Mutating a minibinder against a PadR family regulator

The target is the transcription regulator PadR N-terminal domain-containing protein from Actinomycetota.

Target sequence: MTAKSMTRAAFFVLTALADRPRHGYGILREIEELSDGEVQLRVGTLYGVLDRLTADGLIVLDREEVQQGRLRRYYRLTDAGVAALDAEAERMAAGAGAAKRRIAEGRRAGAPARPAARPAEPPTAPGLAGGYA

Starting minibinder: MSKKEKVLKEFIEEQDEEFKKYLKDFYEELKEIGFDNISMEEFMEKFKKALDIYGAGSEKMVKDFEKKLKQ

A model of the two together, with the target as the first chain:
């Protein structure tokens, strides 16, 4: 995988496809469900992400079905897609761990004697790896 | 109201409730861009892509929609 950063939308699309192939509307619904409604991708965003992920070789067309006269295209992760998702998930977990450790360290430094006259260095928290468009 | 916007709104109202809800989100996305800021060719491409995402992209549906735009 090149050193290109993964967008938040790309991360959620890959996550939605990690357990099974899905068609586009199914991906939108799964992302909403995975995020308890916090993430709702726009139609144009999904299409662009699917195009980009396909061009990058992270997803492929799994199959096409005709259902009640309507064509549905199902996508699935490639091996490269799985690897990219796994790597991004690991980066996010590491960042979250670092943030939690810094928060805990600040609480210990402030708790033992009294509120510090100057708080521990405010976390310049690395945000979550993510925040992609 | 541009013709692109009028024809799309009419198309949306013809669809079942689930498809209509999806298409209303698509409509709002185009409205944010501004229908006058979208060429007819670009509009048709976006429409076809929206149908592909939902799983409703029949040749007949697209041809009928395009025909109304050209009337």
């Amino acid at each position: 995988m090149t050193a290109k950063s993964m967008t938040r939308a790309a991360f959620f699309v890959l996550t939605a496809l990690a357990d099974r192939p899905r068609h586009g509307y199914g991906i939108l619904r799964e992302i909403e469900e995975l995020s308890d409604g916090e993430v709702q991708l726009r139609v144009g965003t999904l299409y662009g992400v699917l195009d980009r992920l396909t061009a990058d070789g992270l997803i492929v067309l799994d199959r096409e079905e005709v259902q009640q006269g309507r064509l549905r295209r199902y996508y699935r992760l490639t091996d490269a897609g799985v690897a990219a998702l796994d790597a991004e998930a690991e980066r996010m977990a590491a960042g979250a761990g670092a943030a939690k450790r810094r928060i805990a360290e600040g609480r210990r430094a402030g708790a033992p004697a009294r509120p510090a006259a100057r708080p521990a260095e405010p976390p310049t928290a690395p945000g979550l790896a993510g925040g992609y468009a | 109201m541009s013709k692109k916007e009028k024809v799309l709104k009419e198309f949306i109202e013809e669809q079942d409730e689930e498809f209509k809800k999806y298409l209303k989100d698509f409509y709002e996305e185009l409205k944010e861009i501004g229908f006058d800021n979208i060429s007819m060719e670009e509009f048709m491409e976006k429409f076809k892509k929206a149908l592909d995402i939902y799983g409703a992209g029949s040749e007949k549906m697209v041809k009928d929609f395009e025909k109304k735009l050209k009337q």

Nothing here was measured: every structure and every effect on binding is a computed prediction.

The first variant makes the binder mutations E29D + D52S, and predicted affinity decreases sharply. In the starting design, E29 on helix 2 rests against target R42 and hydrogen bonds to the backbone of target V43 and G44, while D52 on helix 3 forms a salt bridge with target R73. Aspartate may be too short to reach that backbone, and serine has no charge, but the variant cannot be placed reliably on the target to check either idea.

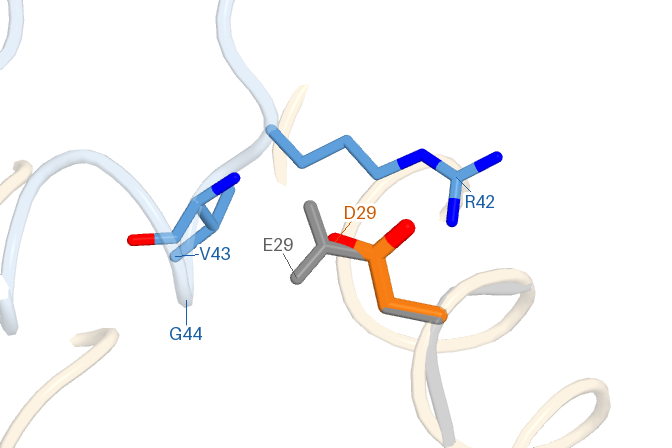
E29D laid onto the starting pose, with the old side chain in gray, the new one in orange and target R42, V43 and G44 in blue. These views use one predicted model apiece and draw its polar contacts as dashes; the discussion ignores those that don't recur across predictions.

E29I + I53F is predicted to be very damaging. Binder I53 normally nestles among target G24, L46 and Y47, and its backbone hydrogen bonds to that of target Y25. No dependable binding mode emerges. Phenylalanine could crowd this site, and isoleucine at 29 cannot make side-chain hydrogen bonds.

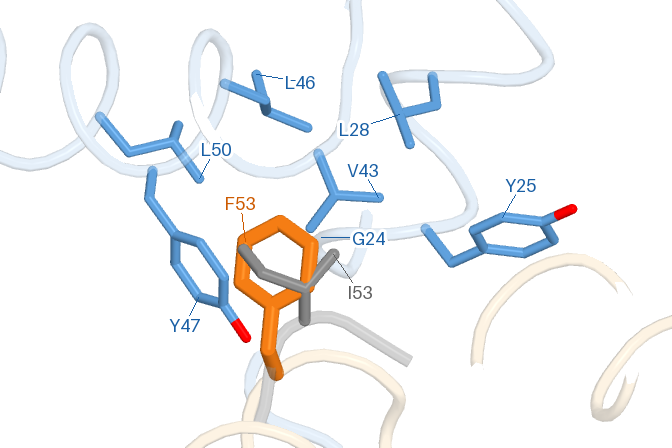
I53F among target residues including G24, Y25, L46 and Y47.

With E18V + E29Q + I53T, predicted affinity decreases steeply. Binder E18 starts out lying against target Y25 and pairing with target R29. The variant removes two negative charges near target arginines and makes position 53 smaller and more polar. Its placement is uncertain, and any of these changes could be responsible.

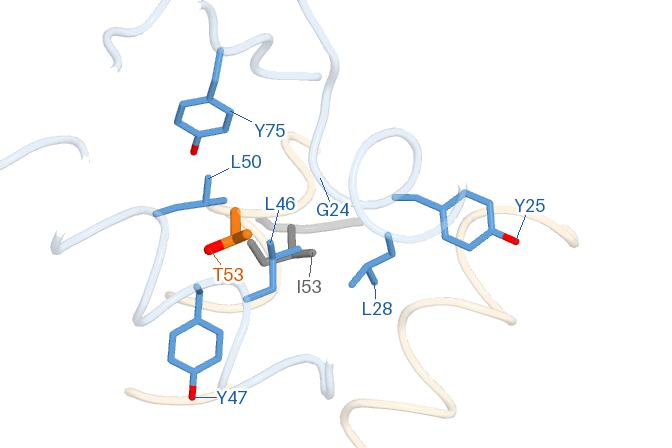
I53T with nearby target residues including G24, Y25, L46 and Y47.

Y22D + E29I + I53S is predicted to be damaging. The ring of binder Y22 had covered target Y25, L28 and V43. Small polar residues at both 22 and 53 probably leave this hydrophobic surface poorly matched, though there is no trustworthy pose to confirm it.

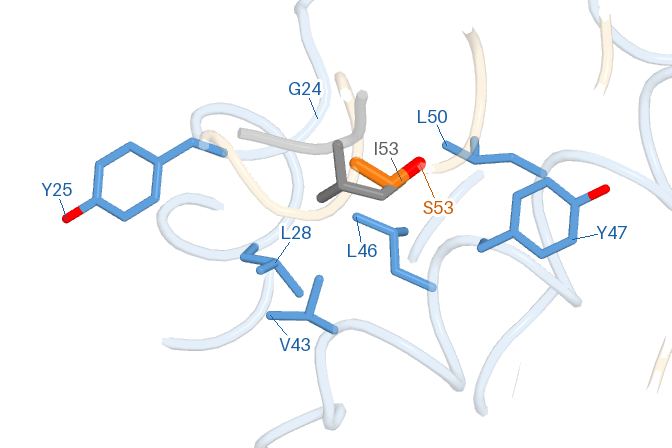
I53S and its target neighbors, including G24, V43, L46 and Y47.

For D16W + E32D + D52Q, predicted affinity decreases. The three original binder residues form salt bridges with target R70, R42 and R73, respectively. Two lose their charge and the other is shortened, which may weaken the attraction to these arginines. The new contacts are unresolved.

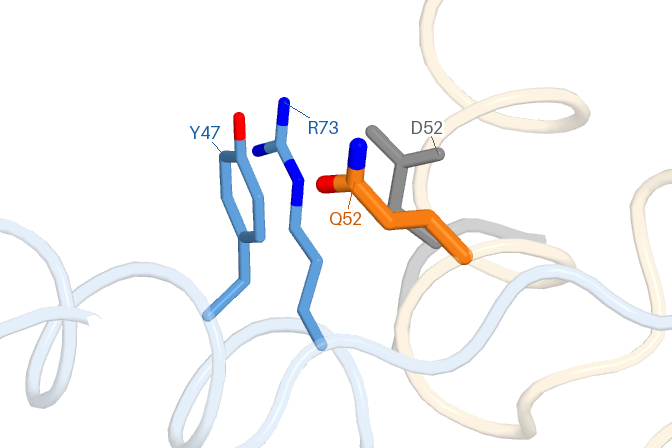
D52Q beside target Y47 and R73.

The pair E32K + A50G is predicted to be damaging. Lysine puts a positive charge where the binder had paired with target R42. Binder A50 only grazes target V43, but glycine could loosen helix 3. Without a reliable pose, both explanations are tentative. The starting sequence is still the working design.

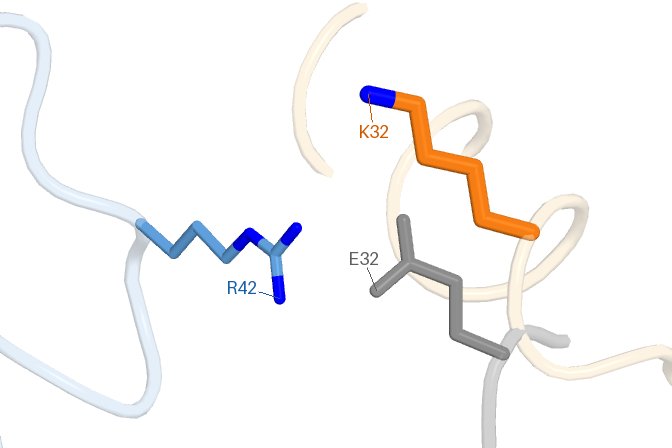
E32K next to target R42.

With G57L alone, predicted affinity increases. This binder loop position had no consistent contact with the target, and now forms a backbone-to-backbone hydrogen bond with L71 in a target strand. Since the side chain does not make that bond, leucine may help by limiting the flexibility that glycine allows. G57L enters the working design.

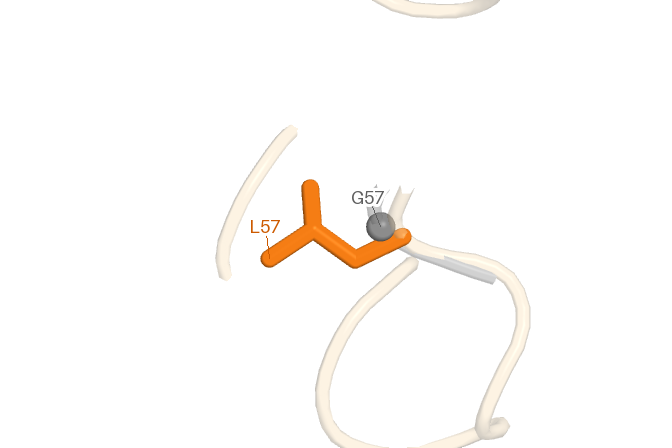
G57L in the binder loop, with no target residue close enough to draw.

E18T + F26L + A56I is predicted to be strongly damaging. Binder T18 loses the hydrogen bond and packing that E18 had with target Y25, and L26 only brushes target V43, where F26 sat firmly. Binder Y22 also loses hold of V43. New contacts, from binder I56 to target R70 and binder Y54 to target V43, apparently do not compensate.

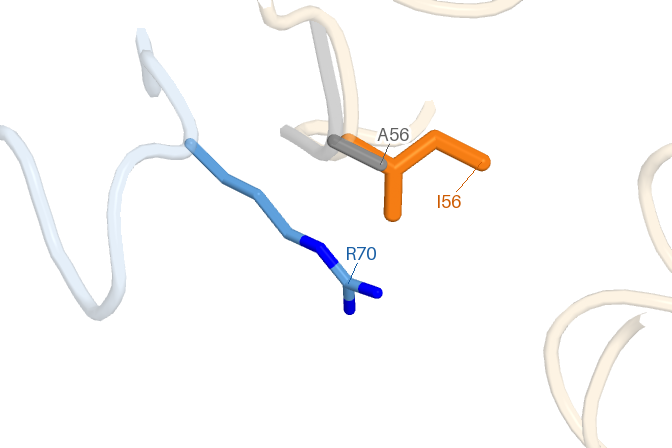
A56I alongside target R70.

The single mutation A50D brings a large decrease in predicted affinity. Like alanine, aspartate hardly meets target V43, but the surroundings change: binder F26 no longer packs against V43, and binder E29 loses its hydrogen bonds to the target backbone at V43 and G44. A charge beside this hydrophobic patch seems to disturb the neighboring contacts.

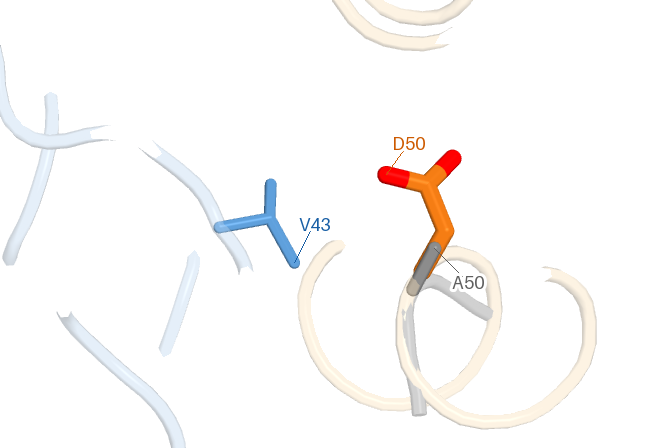
A50D near target V43.

I53K is predicted to be highly damaging. In the working design, the isoleucine lies against target G24, V43 and Y47, and with lysine the binder finds no convincing pose. The likely problem is the cost of burying a charge in a largely nonpolar site.

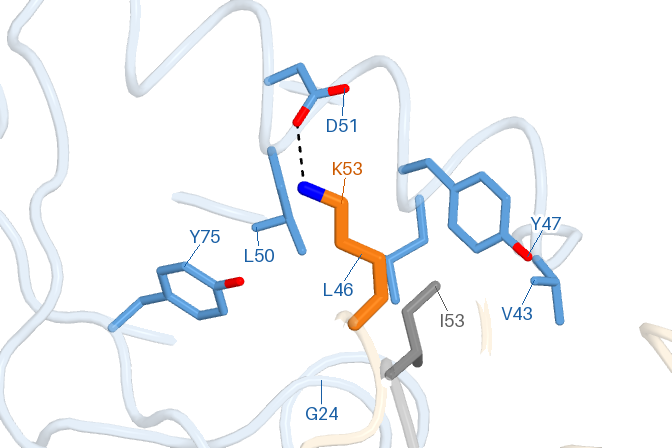
I53K surrounded by target residues including G24, V43, L46 and Y47.

Under E29M + E32W + A50F, predicted affinity decreases greatly. The mutations remove the acidic groups that engaged target R42 and the adjacent backbone, and add a bulky ring near target V43. The pose is uncertain, but hydrophobic bulk looks like a poor substitute for those polar contacts.

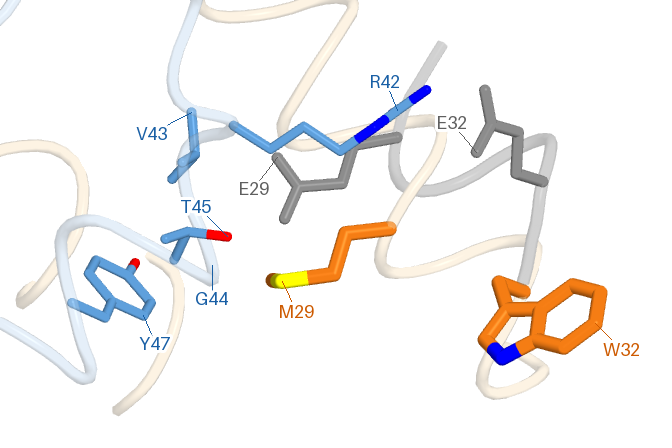
E29M and E32W with target R42, V43, G44, T45 and Y47.

K49R + Y54F is predicted to be advantageous. Binder position 49 leans on target Y47 both before and after, as position 54 does on target Y25, so the contacts do not explain the gain. Arginine's flat end may suit a tyrosine ring, or dropping the hydroxyl at 54 may ease burial. Both mutations join G57L in the working design.

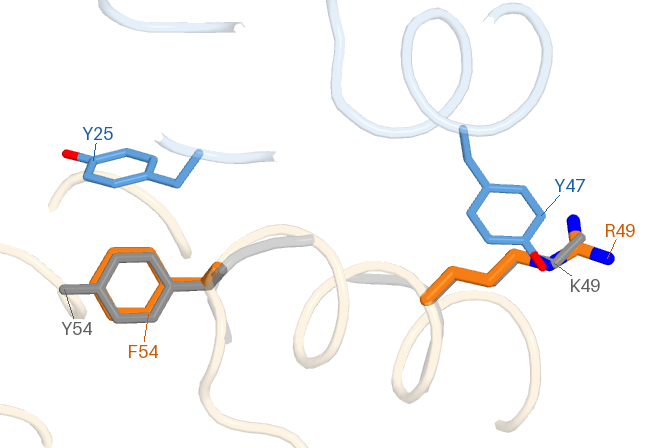
Y54F and K49R with target Y25 and Y47.

E32K + A56Y + L57V produces a steep decrease in predicted affinity. It reverses the charge facing target R42, enlarges a loop residue that skimmed target R70 and L71, and replaces the leucine whose backbone bonds to L71. No reliable pose remains, so repulsion and a distorted loop are both possible causes.

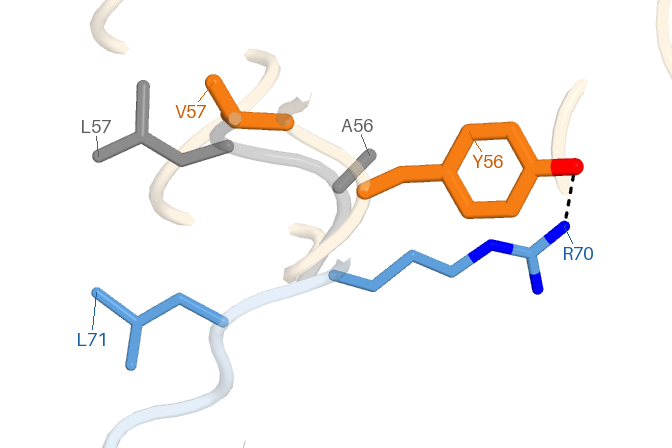
L57V and A56Y beside target R70 and L71.

On its own, E32Q is predicted to be damaging. Glutamine still hydrogen bonds to target R42, but the salt bridge is gone. Because glutamine and glutamate are nearly the same size, this suggests that the negative charge itself matters.

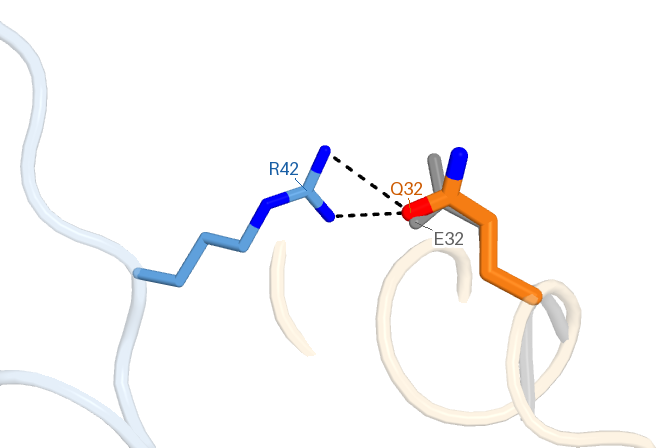
E32Q and target R42.

With I53F + G55I, predicted affinity decreases sharply. Binder I53 had fitted against target G24, L46 and Y47, while G55 lightly touched target R70, L71 and R72. Both replacements add bulk where room may be scarce, and the loop may need glycine's backbone freedom. The variant cannot be positioned with confidence.

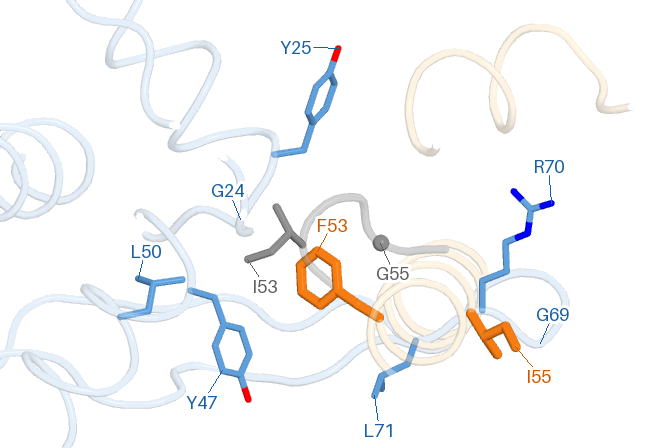
I53F and G55I laid onto the working design's pose, near target residues including G24, Y47, R70 and L71.

R49K + D52F is predicted to be tolerated, with little net change. Lysine keeps the contact with target Y47, and F52 trades the salt bridge to target R73 for packing against Y47 and R73. Binder D16 and E18 gain salt bridges to target R70 and R72, respectively, and binder F19 meets R70. Meanwhile, hydrogen bonds from binder E18, E29 and L57 to target Y25, G44 and L71 disappear. Gains and losses seem to cancel, and the working design stays as it is.

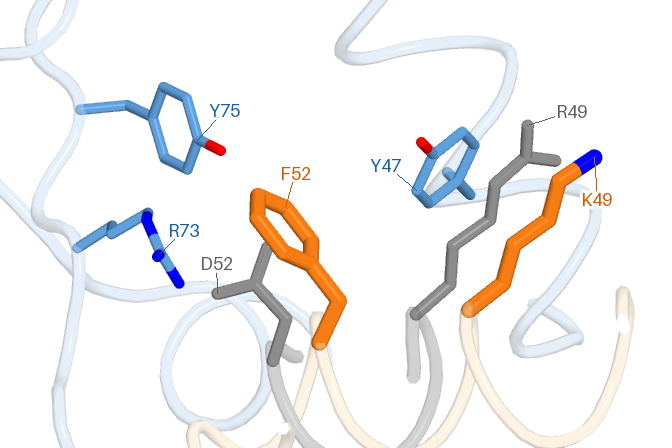
D52F and R49K with target Y47, R73 and Y75.

E32D leaves predicted affinity essentially unchanged. The shorter acid keeps the salt bridge with target R42, although binder E29 and I53 lose their packing against target V43 and Y47, respectively. Set beside E32Q, this implies that charge matters more than length here. The mutation is not carried forward.

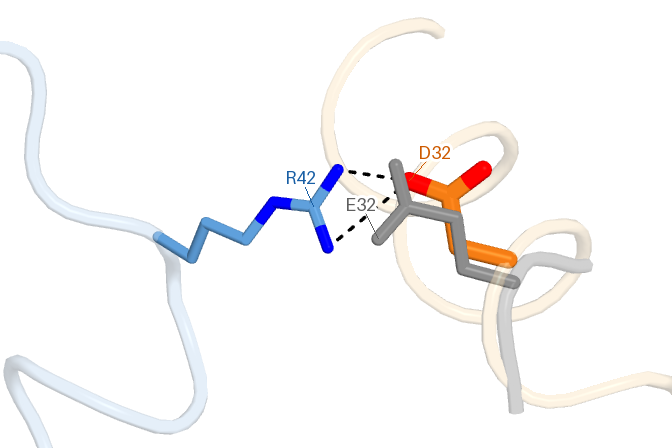
E32D next to target R42.

For D16S + Y22F + K70N, predicted affinity increases. Binder positions 16 and 70 make no lasting target contact before or after, and F22 sits against target Y25 and V43 just as tyrosine did. A less polar ring may suit that patch, but the contacts reveal no cause and no one mutation can take the credit. All three are kept.

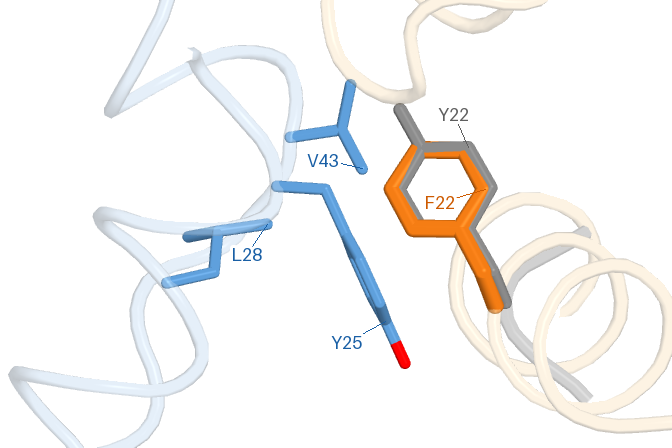
Y22F with target Y25, L28 and V43.

The best design overall therefore carries D16S + Y22F + K49R + Y54F + G57L + K70N. Its predicted affinity is far higher than that of the starting design, and its interface is modelled with confidence.

Final sequence: MSKKEKVLKEFIEEQSEEFKKFLKDFYEELKEIGFDNISMEEFMEKFKRALDIFGALSEKMVKDFEKKLNQ

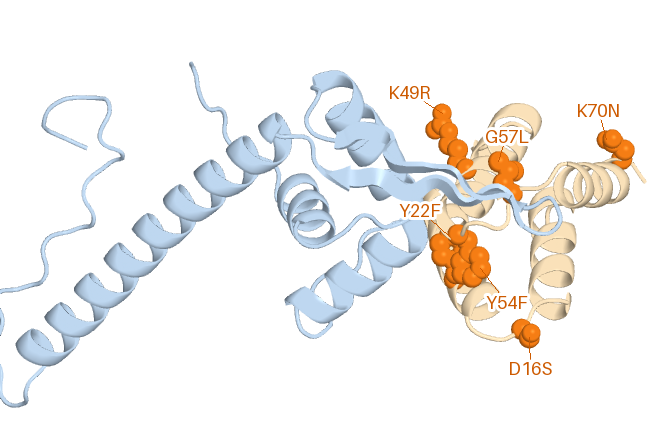
The whole final complex, with the target in pale blue, the binder in pale orange and the side chains that differ from the start as orange spheres.

Against this target, the predictions favor a hydrophobic center with acidic residues around it. Binder I53 fits against target G24, L46 and Y47, and every variant that replaces it fares worse, though only lysine is tested alone. Aromatic rings at binder positions 22 and 54 cover target Y25, and a long basic side chain at 49 lies against target Y47. The best design uses two phenylalanines and an arginine here, each introduced alongside other mutations.

Among the polar contacts, the predictions favor a negative charge at binder position 32, either glutamate or aspartate, to pair with target R42. They also support keeping binder E29 for the target backbone at V43 and G44, and binder E18 for target Y25, although that evidence comes from combined mutations. The salt bridge at binder position 52 appears more negotiable. In the loop, leucine is preferred to glycine at 57, where the backbone bonds to target L71. The clearest things to avoid are lysine at binder position 53, aspartate in place of the small alanine at 50, and loss of the negative charge at 32.